# Designing a nanobody against cold shock protein 2

The surface this nanobody covers on bacterial cold shock protein 2 is a sheet of strands with exposed aromatic rings, bordered by charged residues and loops. Every structure here is computed, and every effect on binding is a prediction rather than a measurement.

Target: MQTGTVNRFNKIKGYGFITADTDGKEVFVHFSQVQTQGYKELKEGQRVSYILEHGDRGEFATQVKVID

Starting binder: QVQLVESGGGSVQAGGSLRLSCAASGSVSSISIMGWFRQAPGKEREGVAALRTSDGATYYANSVKGRFTVSLDNAKNTVYLQMNSLKPEDTALYYCAATEVRIRPNLHEEVYEYWGQGTQVTVSA

Structure prediction before any mutation:
Amino acid sequence: MQTGTVNRFNKIKGYGFITADTDGKEVFVHFSQVQTQGYKELKEGQRVSYILEHGDRGEFATQVKVID
Amino acid sequence: QVQLVESGGGSVQAGGSLRLSCAASGSVSSISIMGWFRQAPGKEREGVAALRTSDGATYYANSVKGRFTVSLDNAKNTVYLQMNSLKPEDTALYYCAATEVRIRPNLHEEVYEYWGQGTQVTVSA
């Protein structure tokens, strides 16, 4: 599990980026990976936890949860 | 703005080789990653290979590893896709794509902001 800050989300296209706390690099995230009950919208500046995964298309964030 | 123009497509027999080129023009200094995607008839577009322009780091789809090589000529702002040991399954419309997003090389289609019109590659048995 890693933590980071939402950089930018395009809610029309359903994707965004998380700036990782560990190295400041951006990680791709699709809205389908956000694990909140109800609204699946992330906002720039929100703190999140996530799992970094490596798939056929490269690195991406999964199991994304907002951290209060 | 960035414009991308692909060339080098054509027909080749299985086992053959082909080299695609993608010339970038416009605001090319802002490009972080250039990549290749492909779409066969009736299938979803899929990533093939990507290259980060700053250091040459690459990422390849598993289906093309060991057969395809992506490379960059910085002086010409041109990325190449060398395709060896071609198979009929490689038949597709091949697109060059680019992004300004500063991220590791990847094949997430959503990341890519600029797209060419495509060049056809046909591999016959």

Numbering runs sequentially along each chain, without an antibody scheme. Replacements are always in the binder: positions 57 and 59 lie in CDR2, and 101–112 in CDR3. The residues they contact are the target's. Each variant is built on the reference, the best design so far.

## p.Arg102Trp, p.Asn106Thr, p.Glu110Pro

Q: Arg102 grazes Glu26, and Asn106 grazes Arg57. Glu110 lies against Tyr15 and Phe28, hydrogen-bonds to Tyr15 through its backbone and salt-bridges Arg57. What verdict would you give these replacements?

A: Neutral; predicted binding is flat. Trp102 stays peripheral, Thr106 bonds to the Arg57 backbone, and Pro110 keeps only Tyr15 packing. Gains may offset losses.

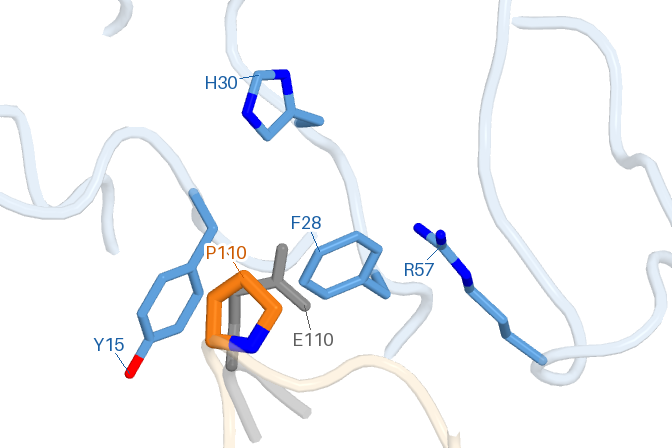
p.Glu110Pro beside Tyr15, Phe28, His30 and Arg57, with the old side chain gray, the new orange and target residues blue. Here and below, any dashes link polar atoms that lie close in one sampled model; the discussion ignores those that don't recur across predictions.

## p.Tyr59Trp, p.Arg104Gln, p.Leu107Lys

Q: Tyr59 rests on the Gly55–Gly58 loop, hydrogen-bonding to its backbone. Arg104 salt-bridges Glu59 near the like-charged Lys25. Leu107 meets Arg57 through packing and a backbone bond. Suppose all three change: is the binder poorer?

A: Yes, it is predicted to be, and no reliable pose emerges. Lysine beside Arg57 could be repulsive, though no replacement is isolated.

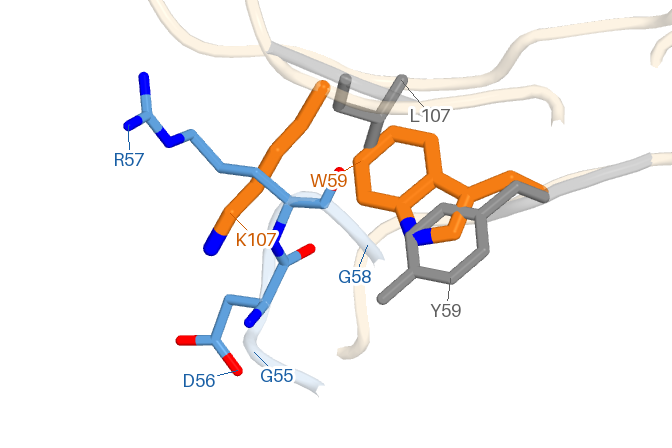
p.Tyr59Trp and p.Leu107Lys overlaid on the reference pose at Gly55–Gly58.

## p.Ile103Leu, p.His108Tyr, p.Glu110Ser

Q: Ile103 touches Phe17 and Glu26. His108 nestles against Phe28, Arg57 and Phe60, bonding to the Glu59 backbone. Glu110 pairs with Arg57. How would this variant fare?

A: Likely worse than the reference. Its placement is uncertain, so contacts cannot tell us why.

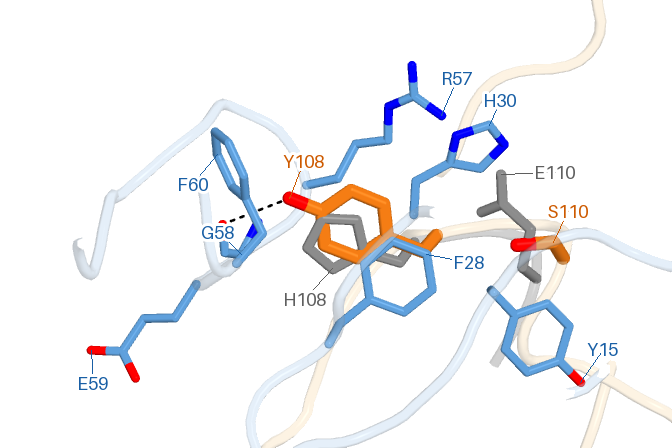
p.His108Tyr and p.Glu110Ser near Tyr15, Phe28, Arg57 and Phe60.

## p.Tyr59Asn, p.Ile103Leu, p.His108Asn

Q: Tyr59 holds the loop, Ile103 covers Phe17, and His108 meets Phe28 and Phe60. How does this variant compare in affinity?

A: It is predicted to fall short, with no dependable pose. Trading two rings for small amides plausibly sacrifices packing.

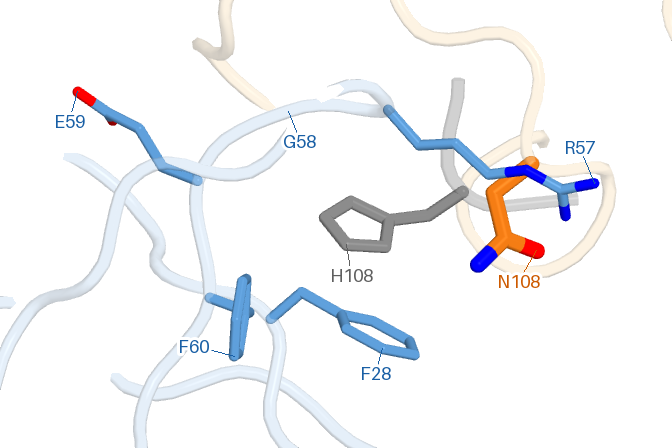
p.His108Asn beside Phe28 and Arg57–Phe60.

## p.Tyr59Phe, p.Leu107Pro

Q: Tyr59 bonds to the loop's backbone, and Leu107 to that of Arg57. Should we expect a gain of binding?

A: No, predicted binding is neutral, though the pose shifts. Phe59 loses steady contact, while Pro107, lacking an amide hydrogen, only packs against Arg57. New contacts may compensate, including binder Val101 with Arg8 and Val111 with Tyr15.

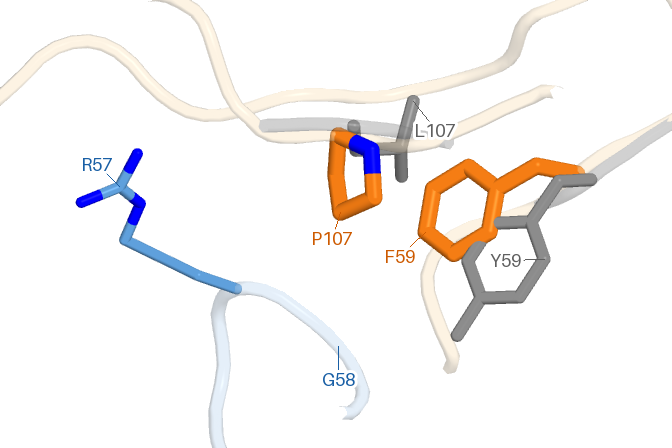
p.Tyr59Phe and p.Leu107Pro near Arg57 and Gly58, with the old binder overlaid on the new pose.

## p.Tyr59Phe, p.Glu110Lys, p.Val111Pro

Q: Tyr59 grips the loop, Glu110 pairs with Arg57, and Val111 touches Phe17. What is your verdict?

A: Neutral in the prediction. Phe59 keeps the loop packing without hydrogen bonds. Lys110 loses the salt bridge but touches Tyr15, Phe28 and His30, and Pro111 spans Tyr15, Phe17 and Phe28. Broader packing may replace the polar contacts.

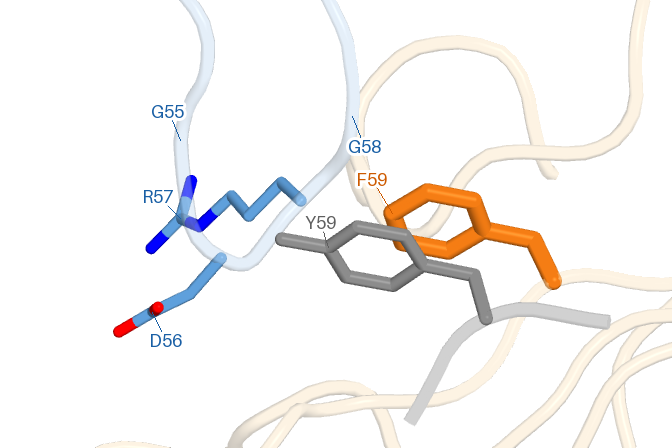
p.Tyr59Phe beside Gly55–Gly58.

## p.Glu110Trp, p.Val111Phe

Q: Glu110 lies against Tyr15 and Phe28, and Val111 against Phe17. Suppose both become aromatic: is the binder poorer?

A: Yes, predicted binding drops, and the pose is unresolved. Two large rings may crowd this part of the sheet.

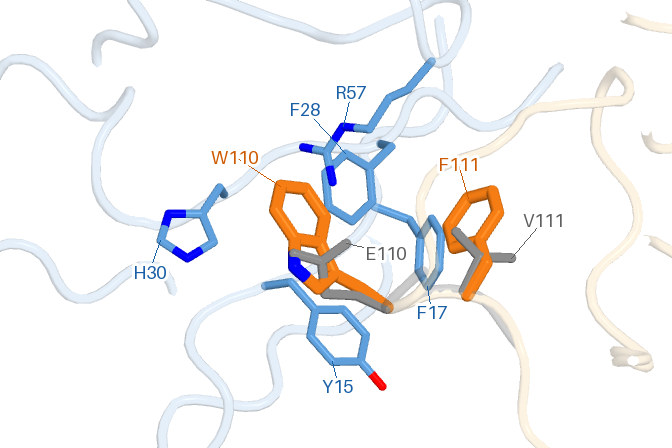
p.Glu110Trp and p.Val111Phe overlaid on the reference pose near Tyr15, Phe17 and Phe28.

## p.Arg104Gly, p.His108Tyr

Q: Arg104 pairs with Glu59, and His108 contacts Phe28, Arg57 and Phe60. How would this pair fare?

A: Likely on par with the reference. Gly104 makes no lasting contact. Tyr108 extends its packing to Gly58 and Glu59 and bonds to the Gly58 backbone, so a larger ring appears to fit.

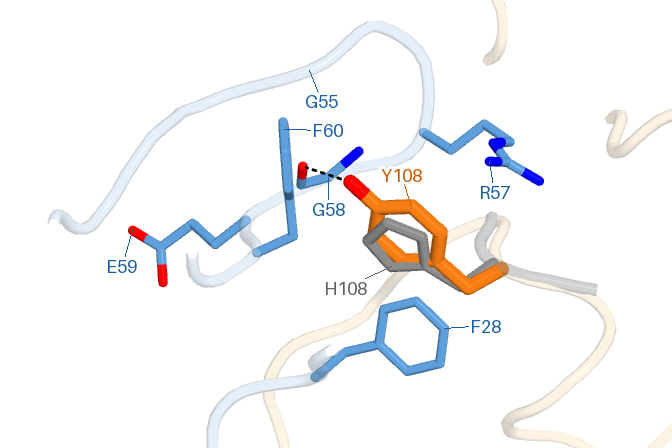
p.His108Tyr beside Phe28, Gly55 and Arg57–Phe60.

## p.Tyr59Asp, p.Arg102Thr, p.Glu110Trp

Q: Tyr59 covers Asp56, Arg102 skims Glu26, and Glu110 pairs with Arg57. How does the affinity compare?

A: It falls short in the prediction, without a trustworthy pose. Aspartate could repel Asp56, and Trp110 again accompanies a loss.

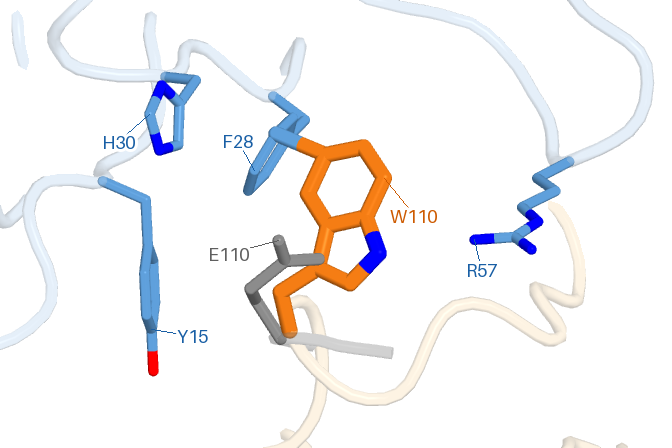
p.Glu110Trp near Tyr15, Phe28, His30 and Arg57.

## p.Arg102Ala, p.Asn106Tyr, p.Leu107His

Q: Arg102 and Asn106 only brush Glu26 and Arg57 respectively, while Leu107 leans on Arg57. Is this a gain-of-binding variant?

A: No, it is predicted to lose binding. With no settled pose, the cause remains open.

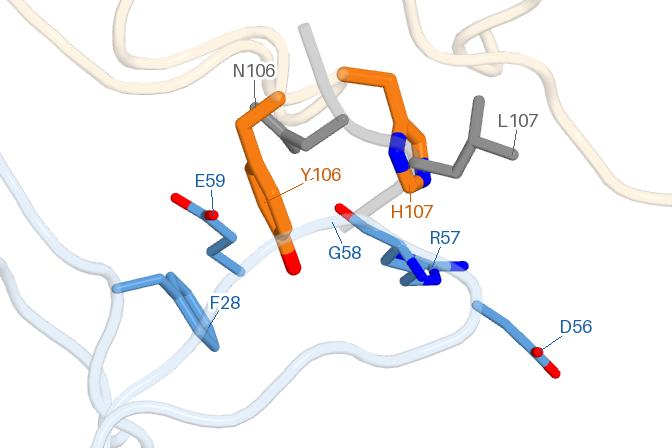
p.Leu107His and p.Asn106Tyr near Phe28 and Asp56–Glu59.

## p.Arg104Ala, p.His108Phe

Q: Arg104 sits between Lys25 and Glu59, and His108 against Phe28, Arg57 and Phe60. What verdict would you give?

A: Favourable; predicted binding goes up, and this becomes the reference. Ala104 makes no steady contact. Phe108 gives up the hydrogen bond but packs against Phe28 and all of Arg57–Phe60. A nonpolar ring probably suits those phenylalanines, although the two replacements share the credit.

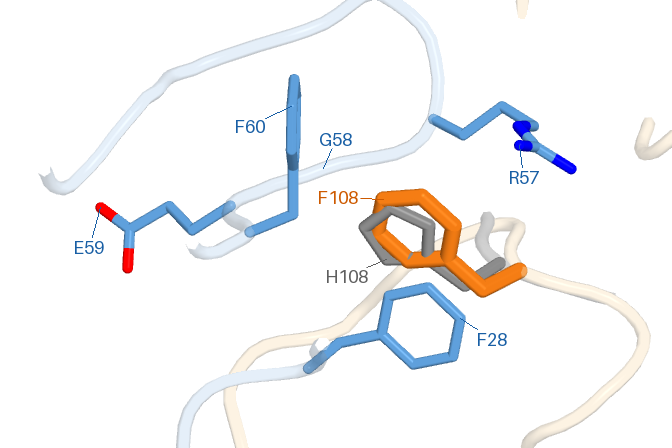
p.His108Phe beside Phe28 and Arg57–Phe60.

## p.Ala57Ser, p.Ile103Tyr, p.Ala104Arg

Q: Binder Ala57 and Ala104 have no steady contacts, while Ile103 touches Phe17 and Glu26. Suppose these change: is the binder poorer?

A: Yes, much poorer by prediction. No credible pose is available to explain it.

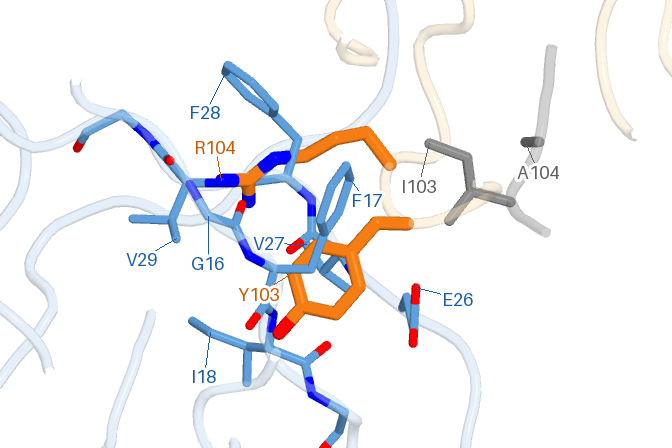
p.Ile103Tyr and p.Ala104Arg overlaid on the reference pose near Phe17 and Glu26–His30.

## p.Ile103Tyr, p.Ala104Arg

Q: Again Ile103 starts on Phe17 and Glu26, and Ala104 is free. How would the pair fare without Ser57?

A: Likely far worse than the reference, with placement still uncertain. The predicted loss therefore does not require the serine.

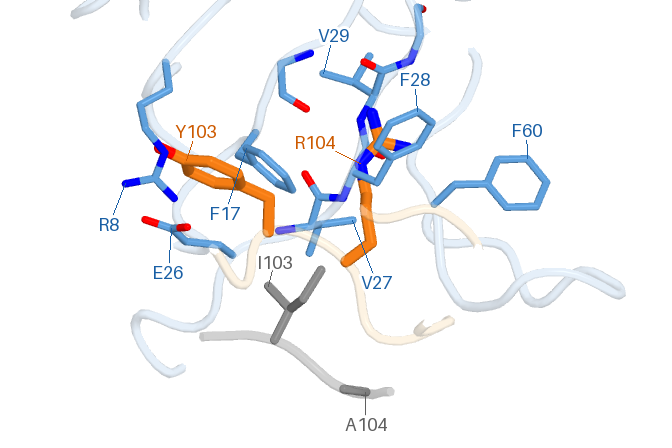
p.Ile103Tyr and p.Ala104Arg overlaid on the reference pose near Arg8, Phe17, Glu26 and Phe28.

## p.Tyr59Met, p.Leu107Ile, p.Tyr112Ser

Q: Tyr59 and Leu107 both hold Arg57, and Tyr112 grazes Lys13. How does this variant compare in affinity?

A: It is predicted to fall far short, and finds no reliable pose. Losing the ring at 59 may loosen the hold on the loop.

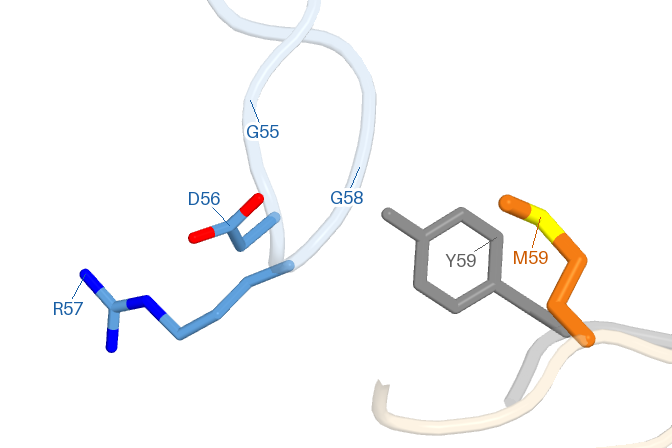
p.Tyr59Met overlaid on the reference pose at Gly55–Gly58.

## p.Arg102Asn, p.Ile103Tyr, p.Ala104Arg

Q: Arg102 skims Glu26, Ile103 touches Phe17 and Glu26, and Ala104 has no steady partner. Should we expect a gain?

A: Yes, a large predicted gain, making this the reference. The Asn102 backbone bonds to Arg8. Tyr103 keeps isoleucine's contacts and adds Phe28, bonding to its backbone. Arg104 bonds to the Glu26 backbone and salt-bridges Glu59. Binder framework residue Asn62 also reaches Asp56.

Only p.Arg102Asn separates this from the pair that fared so poorly, so it is decisive in this combination. Perhaps removing a long positive side chain near Arg8 lets CDR3 settle. Other replacements at 102 brought no gain alongside different partners, so context probably matters.

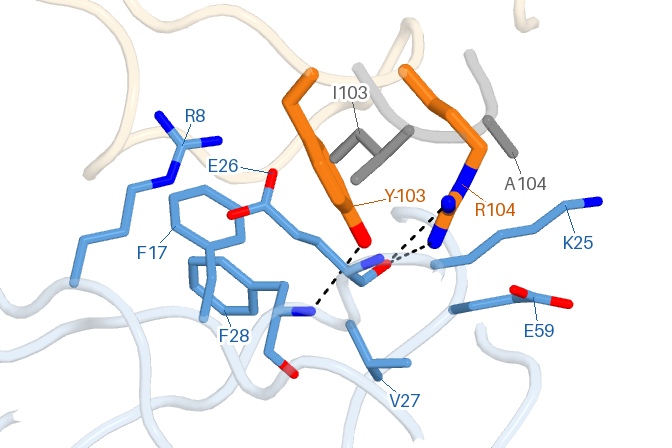
p.Ile103Tyr and p.Ala104Arg among Arg8, Phe17, Glu26, Phe28 and Glu59.

## p.Tyr59Asn, p.Glu110Ile, p.Tyr112Gln

Q: Tyr59 holds the loop, Glu110 now touches Tyr15 and His30 while pairing with Arg57, and Tyr112 brushes Lys13. Your verdict?

A: Unfavourable; predicted binding drops sharply and the pose is unresolved. Removing both the ring and the salt bridge around Arg57 may be responsible.

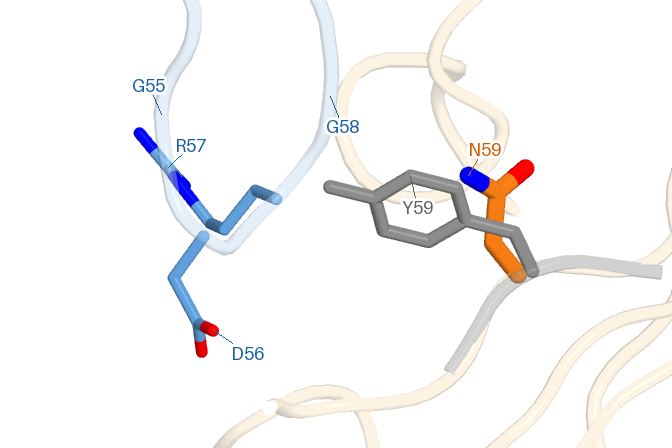
p.Tyr59Asn overlaid on the reference pose at Gly55–Gly58.

## What this target wants

The best design carries p.Arg102Asn, p.Ile103Tyr and p.His108Phe, with Arg104 restored. It is predicted to bind far better than the start, with moderate confidence in its interface.

Final binder: QVQLVESGGGSVQAGGSLRLSCAASGSVSSISIMGWFRQAPGKEREGVAALRTSDGATYYANSVKGRFTVSLDNAKNTVYLQMNSLKPEDTALYYCAATEVNYRPNLFEEVYEYWGQGTQVTVSA

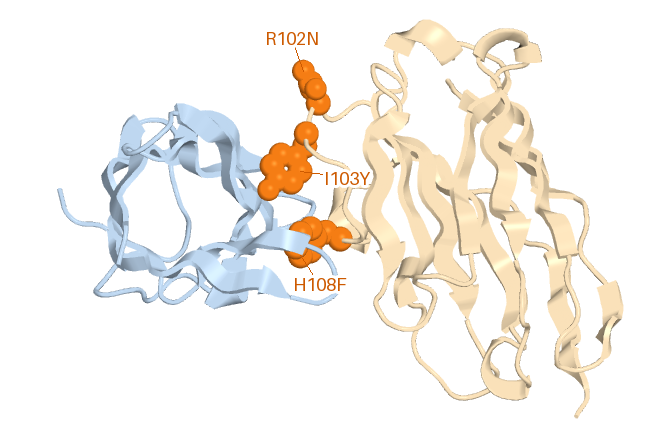
The final complex, with the target pale blue, the binder pale orange and side chains that differ from the start as orange spheres.

The predictions favour covering the target's aromatic face with binder Phe108 on Phe28 and Phe60, Tyr103 on Phe17 and Phe28, and compact valines at 101 and 111. Tyr103 and Arg104, which pairs with Glu59, succeed together only alongside Asn102.

At the Gly55–Gly58 loop, they favour Tyr59 for packing and backbone hydrogen bonds, supported by Asn62 at Asp56 and by Leu107 and Glu110 at Arg57. Phe59, Pro107, and proline or lysine at 110 are tolerated in particular combinations.

They discourage non-aromatic residues or tryptophan at 59, bulky rings at 110 and 111, and asparagine at 108. These warnings come from combined replacements, so none is established alone.